The target is a virulence protein from Prevotellaceae, and its site asks a binder to satisfy opposite charges at close quarters. One helix presents several arginines, the neighbouring strands carry paired aspartates, and aromatic and aliphatic side chains lie between them. A good binder has to match each charge with its opposite and still cover the greasy surface. The structures and outcomes described here are all computed, so real binding could turn out differently.

Target sequence: MPQQPSFNEKGEKTMKRNIITFEPPVLYIPQGEIWMTLAEIAELFNTTATHIRHTIRAIYRSDVLLPCHTTQFVVLENGNYDDVYNLDLLLALAYRIDSSVARQLRKKVAGSLCRKPETSIIFCLDTACVN

The starting binder is a helical miniprotein of 94 residues: SGIKEEIFEKAREEGFSEEEIEAGFDKMVKIRAESKTLAEALDRALEVLKKEKLSPRIRKALAFIAKEFAERFSENLTDEELEKYLAELEEYIQ

Co-folded model of the target and the binder:
Amino acid sequence: MPQQPSFNEKGEKTMKRNIITFEPPVLYIPQGEIWMTLAEIAELFNTTATHIRHTIRAIYRSDVLLPCHTTQFVVLENGNYDDVYNLDLLLALAYRIDSSVARQLRKKVAGSLCRKPETSIIFCLDTACVN
Amino acid sequence: SGIKEEIFEKAREEGFSEEEIEAGFDKMVKIRAESKTLAEALDRALEVLKKEKLSPRIRKALAFIAKEFAERFSENLTDEELEKYLAELEEYIQ
């Protein structure tokens, strides 16, 4: 279910967004659309912004994900401008980064994907029983 | 501090006035917001630099700010695109 974007008085796109946080030993994955800045991602994975930027570029170079589907330019709640990256990109990062948080995120996603849906969606999933 | 504040600080160091920086920044943000990708936004910024009637100082400010966008969000560009955009934008900053 897509959320309708909001616009401020200047006509700039704004949005309420969720971020994944790690407060050891707990990884908090909120419900709703997850969109995180590069700085927030670097903090989450306990690594540098440069490392995250390099890895994002590698992901886009591989054509597995496209910027137009995984990145937005927004006005953040604090009024700053930035690019934000969605959960698809975060998961791709988690498979390329060697950190304890990345491993935890991979395990949580894998666990969620192993549960079978009990609805009519099963009839549409065949070999693609993932979201 | 945010990316806006960082870009403004760099632009002040380059000798742009606050009015020039605000005009260039607002234009670049609008272009970026209307574009699906950074590359599309940079293409549009270059068209604006080539074809719109802007004061010389605002033209330089827009080019400087577009260059800052290319560098700061370079993960959204190929190496070839980044090199191309930096070179083309630098010609307007000189």

In its modelled complex, binder helix 2 lays F25 and V29 against target Y81, while R32 meets F73 and pairs with D83. The binder loop from F73 to N76 sits between the target's arginine helix and its aspartates. Just beyond, D79 forms salt bridges with target R57 and R61. This is the first working design.

The first step is E75F, in that loop. E75 lies against target R53, I56 and R57, with a salt bridge to R53 and a hydrogen bond to Y85, though its charge sits uncomfortably near D83. The interaction made by the E75F variant is predicted to lose much of its strength against the working design, which stays unchanged. The model finds no reliable placement for F75; a bulky, rigid ring may simply suit this spot poorly.

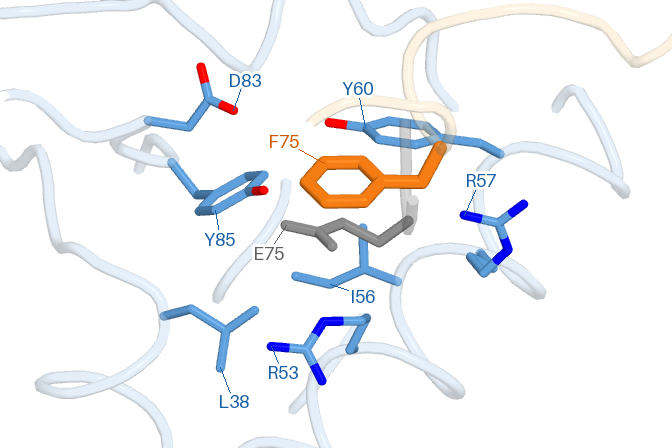
Close-up of E75F, with the old side chain in gray, the new one in orange and target residues, including R53, I56, R57 and Y85, in blue. In every panel, a dashed line is a polar contact in that particular model; the description keeps to bonds found in a majority of the models.

Next comes F73P, at the start of the same loop, where F73 rests on target D82 and D83. Predicted binding by the F73P variant trails that of the working design, which is kept. The pose is uncertain, so no new contacts can be read from it. Proline is smaller and stiffens the backbone, which may cost the loop its fit.

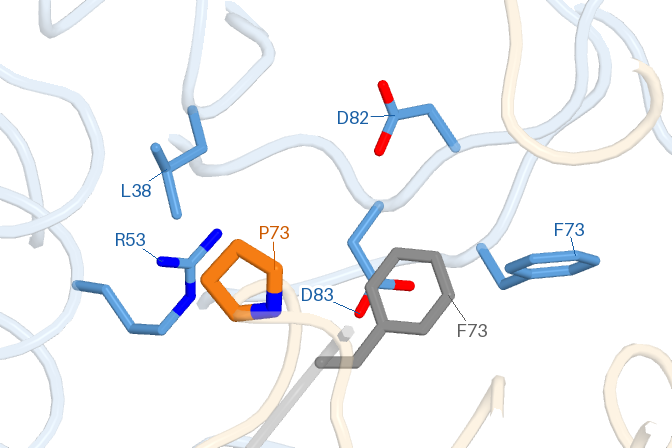
Close-up of F73P laid onto the earlier design's pose, with target D82 and D83 among the residues drawn.

The third step moves to helix 2 with R32I. R32 covers target F73 and forms a salt bridge with D83. From what the model says, R32I likely diminishes binding, and by a wide margin, so R32 remains. I32 has no trustworthy pose, but isoleucine carries no charge to offer D83, which probably accounts for some of the loss.

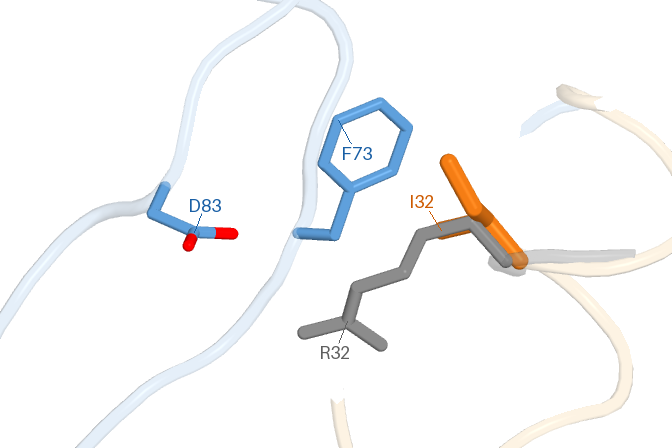
Close-up of R32I laid onto the earlier design's pose, with target F73 and D83.

L77F follows, at the end of the binder loop, where L77 only grazes target R57. With L77F, this binder is predicted to grip the target worse, and the change is dropped. The variant's interface isn't resolved with confidence. So slight an original contact doesn't explain the drop.

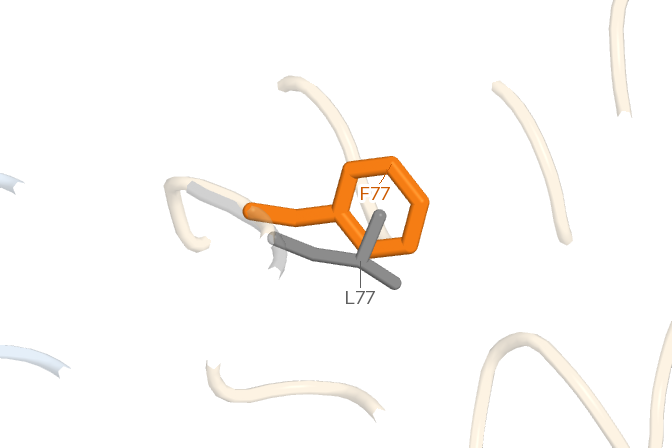
Close-up of L77F, where no target residue is close enough to be drawn.

S74D puts an acid into the loop near target R57, to which the backbone of S74 hydrogen-bonds. The interaction made by the S74D variant loses strength against the working design in the prediction, and S74 stays. No dependable contacts emerge for D74. An acid beside an arginine looks favourable on charge alone, so the contacts leave this result unexplained.

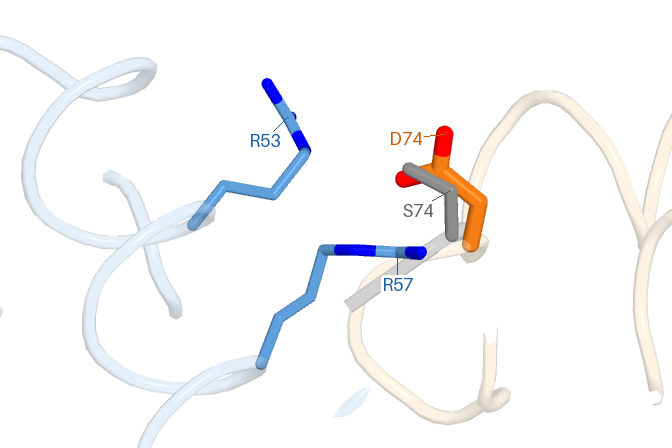
Close-up of S74D, with target R53 and R57.

N76D changes the loop residue that hydrogen-bonds to target D83. Predicted binding by the N76D variant trails that of the working design by a wide margin, and N76 is retained. The model can't settle where D76 goes. The likely trouble is plain: a second negative charge now faces D83.

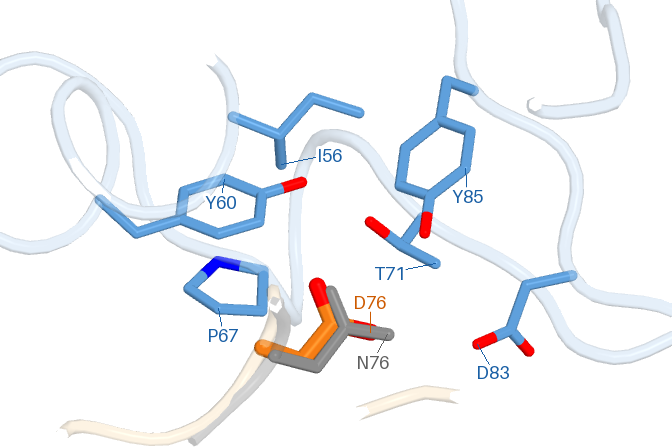
Close-up of N76D laid onto the earlier design's pose, with target Y60 and D83 among the residues drawn.

The next step rewrites three neighbours together: F73R/S74E/E75M. As before, F73 touches D82 and D83, the S74 backbone bonds to R57, and E75 mixes a salt bridge to R53 with an awkward closeness to D83. From what the model says, F73R/S74E/E75M likely enhances binding, and by a large step; it becomes the working design. R73 now forms salt bridges with target D82 and D83, and E74 forms one with R57. M75 lies over L38, R53, I56 and R57. The backbones of M75 and L77 hydrogen-bond to R61, while N76 gives up its bond to D83. Better charge matching is a reasonable explanation, but the three changes can't be credited separately.

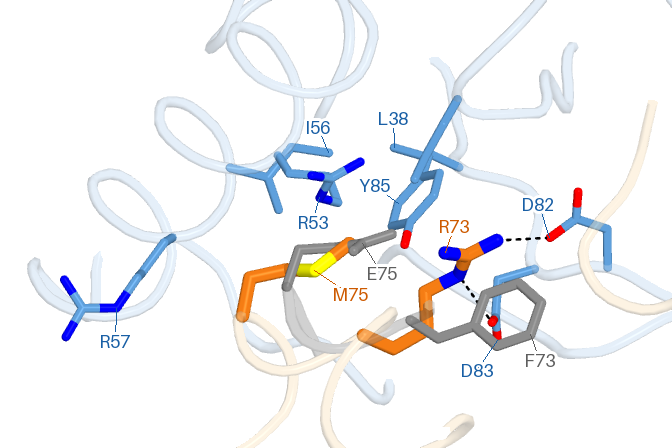
Close-up of F73R and E75M, with target L38, R53, I56, D82 and D83 among the residues drawn.

I3P/M75V/L77F alters helix 1 and the loop at once. I3 touches target Y81, M75 covers L38, R53, I56 and R57, and L77 contributes its backbone bond to R61. With I3P/M75V/L77F, this binder is predicted to grip the target far worse, so all three are set aside. None of the new residues has a reliable pose. Valine is shorter than methionine and may cover less of the surface, but the combination hides each change's share.

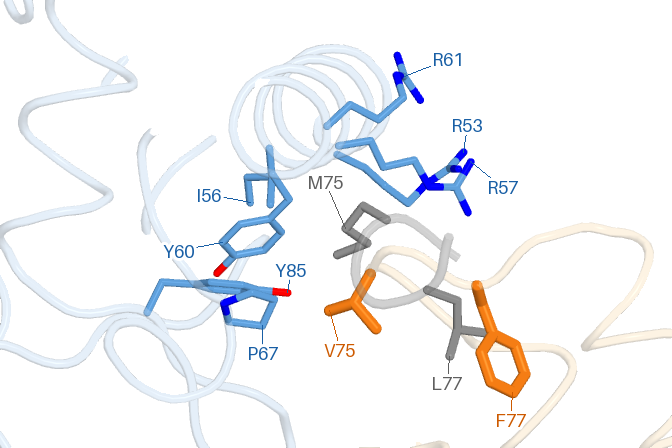
Close-up of M75V and L77F, with target R53, I56, R57 and R61 among the residues drawn.

K27A/E74P/N76D comes next. K27 on helix 2 has no steady target contact, E74 pairs with R57, and N76 lies loosely among Y60, P67, T71, D83 and Y85. The interaction made by the K27A/E74P/N76D variant is predicted to lose a great deal of strength against the working design, which stands. The altered interface is unresolved. Removing the negative charge opposite R57 and adding one near D83 both plausibly hurt, though their effects can't be separated.

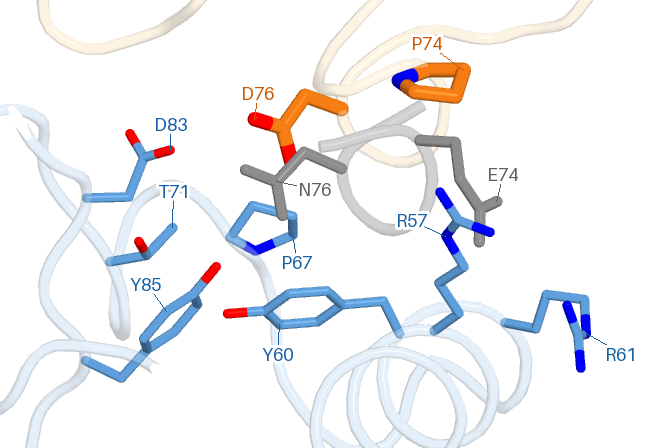
Close-up of E74P and N76D, with target R57, Y60 and D83 among the residues drawn.

R73M tests one member of the rewritten loop alone. R73 forms salt bridges with target D82 and D83 and lies against D83. Predicted binding by the R73M variant trails that of the working design, and R73 is kept. M73 still touches D83, but M75 loses its contact with L38. Methionine has no charge to answer the aspartates, which likely explains the decline.

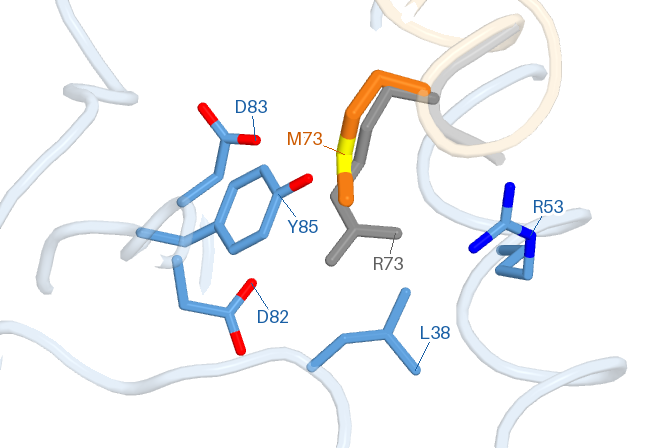
Close-up of R73M, with target L38, D82 and D83 among the residues drawn.

F25Y/R73D/D79H touches three anchor points: F25 on target Y81, R73 paired with D82 and D83, and D79 paired with R57 and R61. From what the model says, F25Y/R73D/D79H likely diminishes binding severely, and the working design is unchanged. No contact of the new residues can be trusted. An aspartate at 73 would face two like charges, a probable contributor, though the other two changes may matter as well.

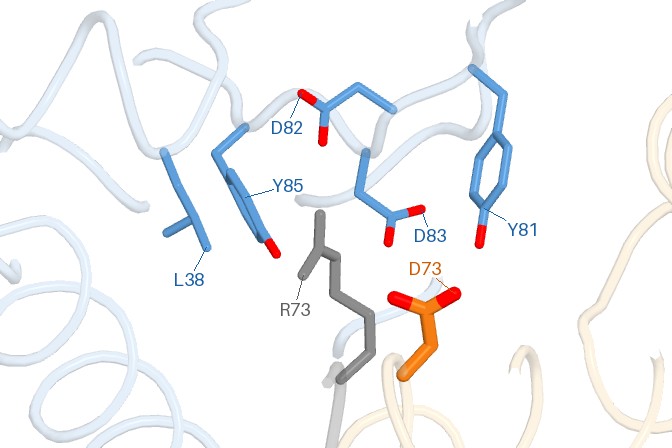
Close-up of R73D, with target Y81, D82 and D83 among the residues drawn.

N76L replaces the loosely placed polar loop residue with an aliphatic one, close to target Y60, P67, T71, D83 and Y85. With N76L, this binder is predicted to grip the target better, and L76 joins the working design. L76 now rests against Y60. A greasy side chain probably suits that aromatic neighbour better than asparagine does.

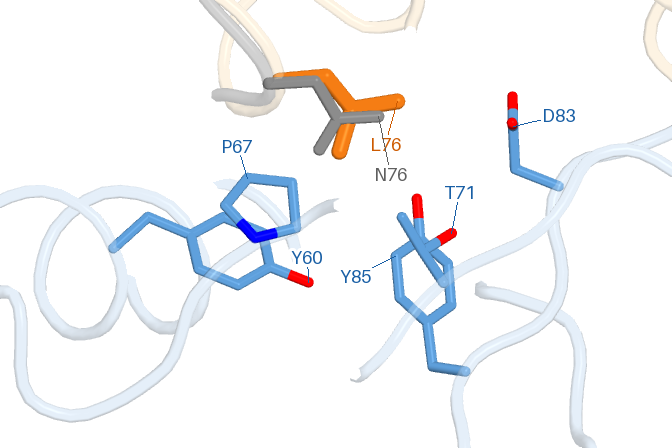
Close-up of N76L, with target Y60, P67 and T71 among the residues drawn.

L76A trims that same residue, which lies on target Y60. The interaction made by the L76A variant is predicted to lose much of its strength against the working design, so L76 stays. A76 only skims P67, and both R73 and M75 lose contact with L38. Alanine is probably too small to fill the space.

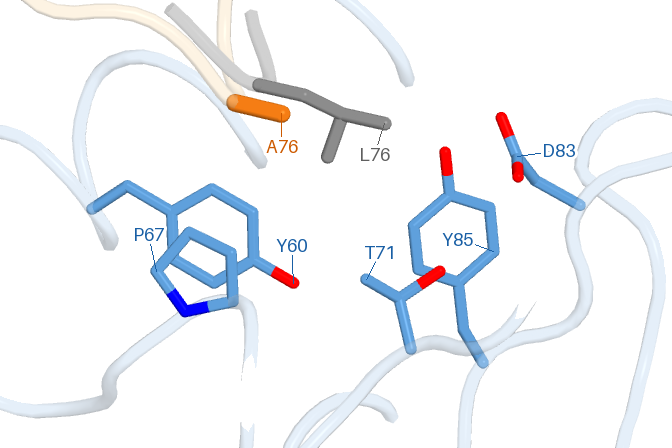
Close-up of L76A, with target Y60 and P67 among the residues drawn.

K4D/R72K/E74S spreads across the binder. K4 on helix 1 sits near the like charge of target K10, R72 on helix 4 brushes R53, and E74 lies against R57 and pairs with it. Predicted binding by the K4D/R72K/E74S variant trails that of the working design, and none is carried forward. S74 keeps a hydrogen bond to R57 but not the salt bridge. Elsewhere V29 reaches F73 and A33 reaches Y81, while F25 leaves Y81, D26 loses its salt bridge with K10 and R32 loses its own with D83. Fewer charge pairs fit the decline, without singling out one change.

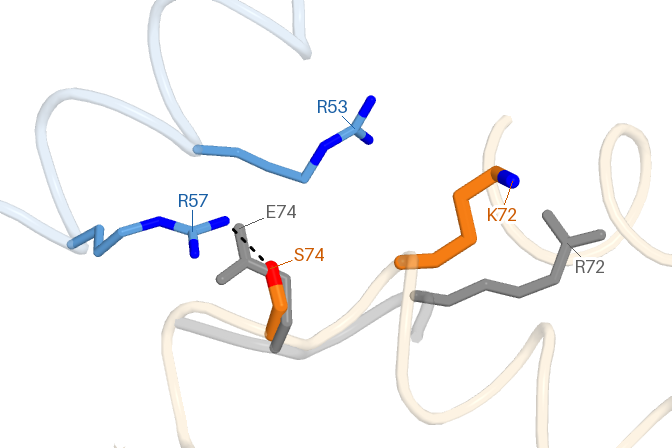
Close-up of R72K and E74S, with target R53 and R57.

E22R/R73W/E74I changes three charged residues: E22 on helix 2, paired with target K10; R73, paired with D82 and D83 and touching L38; and E74, paired with R57. From what the model says, E22R/R73W/E74I likely diminishes binding by a wide margin, and the working design holds. The new residues can't be placed with confidence. Each change discards a side chain of opposite charge to its partner, the likeliest shared cause.

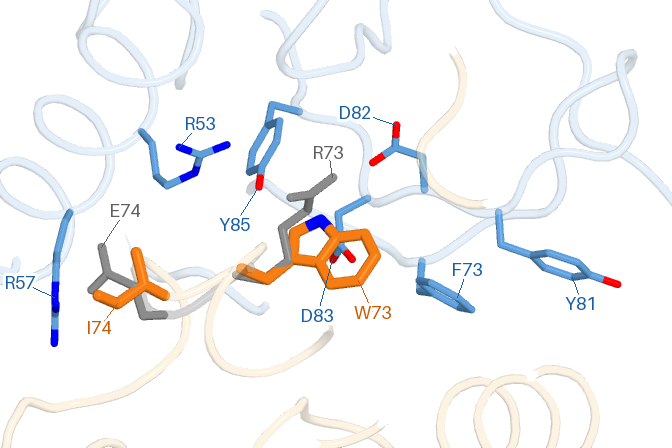
Close-up of R73W and E74I, with target R57, D82 and D83 among the residues drawn.

A33M lengthens a helix 2 side chain that barely reaches target F73. With A33M, this binder is predicted to grip the target better, and the change is adopted. M33 covers F73 and V75. The longer, flexible, nonpolar side chain probably gives this greasy patch the cover alanine can't.

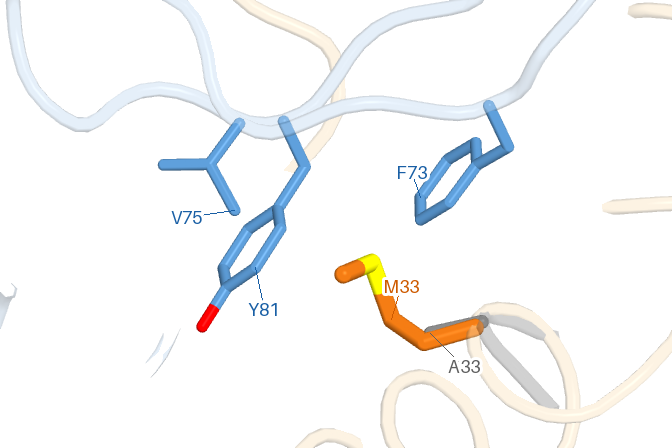
Close-up of A33M, with target F73, V75 and Y81.

The best design overall is therefore the starting binder with A33M/F73R/S74E/E75M/N76L, and it is predicted to bind far better than the start: SGIKEEIFEKAREEGFSEEEIEAGFDKMVKIRMESKTLAEALDRALEVLKKEKLSPRIRKALAFIAKEFAERREMLLTDEELEKYLAELEEYIQ

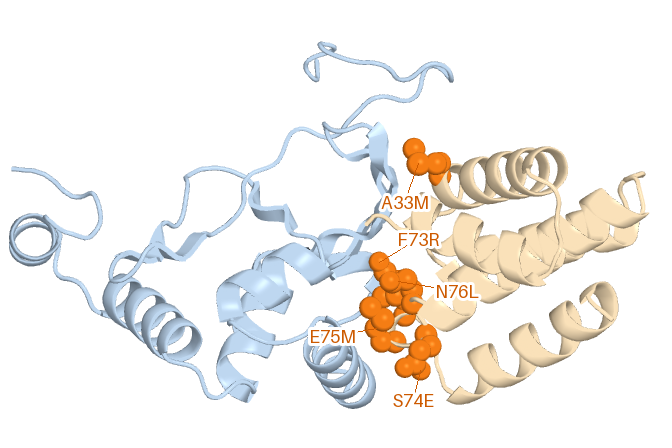
The whole complex, with the target in pale blue, the binder in pale orange and the side chains that differ from the start as orange spheres.

The predictions favor a binder that answers this target's charges one by one and fills the nonpolar gaps between them. Position 73 wants a positive side chain facing D82 and D83; methionine there is weaker by itself, and aspartate and tryptophan appear only in losing combinations. Position 74 seems to want glutamate opposite R57, though it arrived with two other changes, and the shorter aspartate fared worse in the original loop. Position 75 appears to suit a long, flexible methionine over L38, I56 and the arginines, again with credit shared; phenylalanine did badly there. Position 76 wants leucine near Y60, not alanine's small stub or an acid close to D83. On helix 2, R32 should stay to pair with D83, and M33 should cover F73 and V75. E22 and D26 facing K10, F25 and V29 on Y81, and D79 between R57 and R61 are worth keeping, although none has been tested alone. Phenylalanine at 77 is best avoided, even though the contacts don't show why.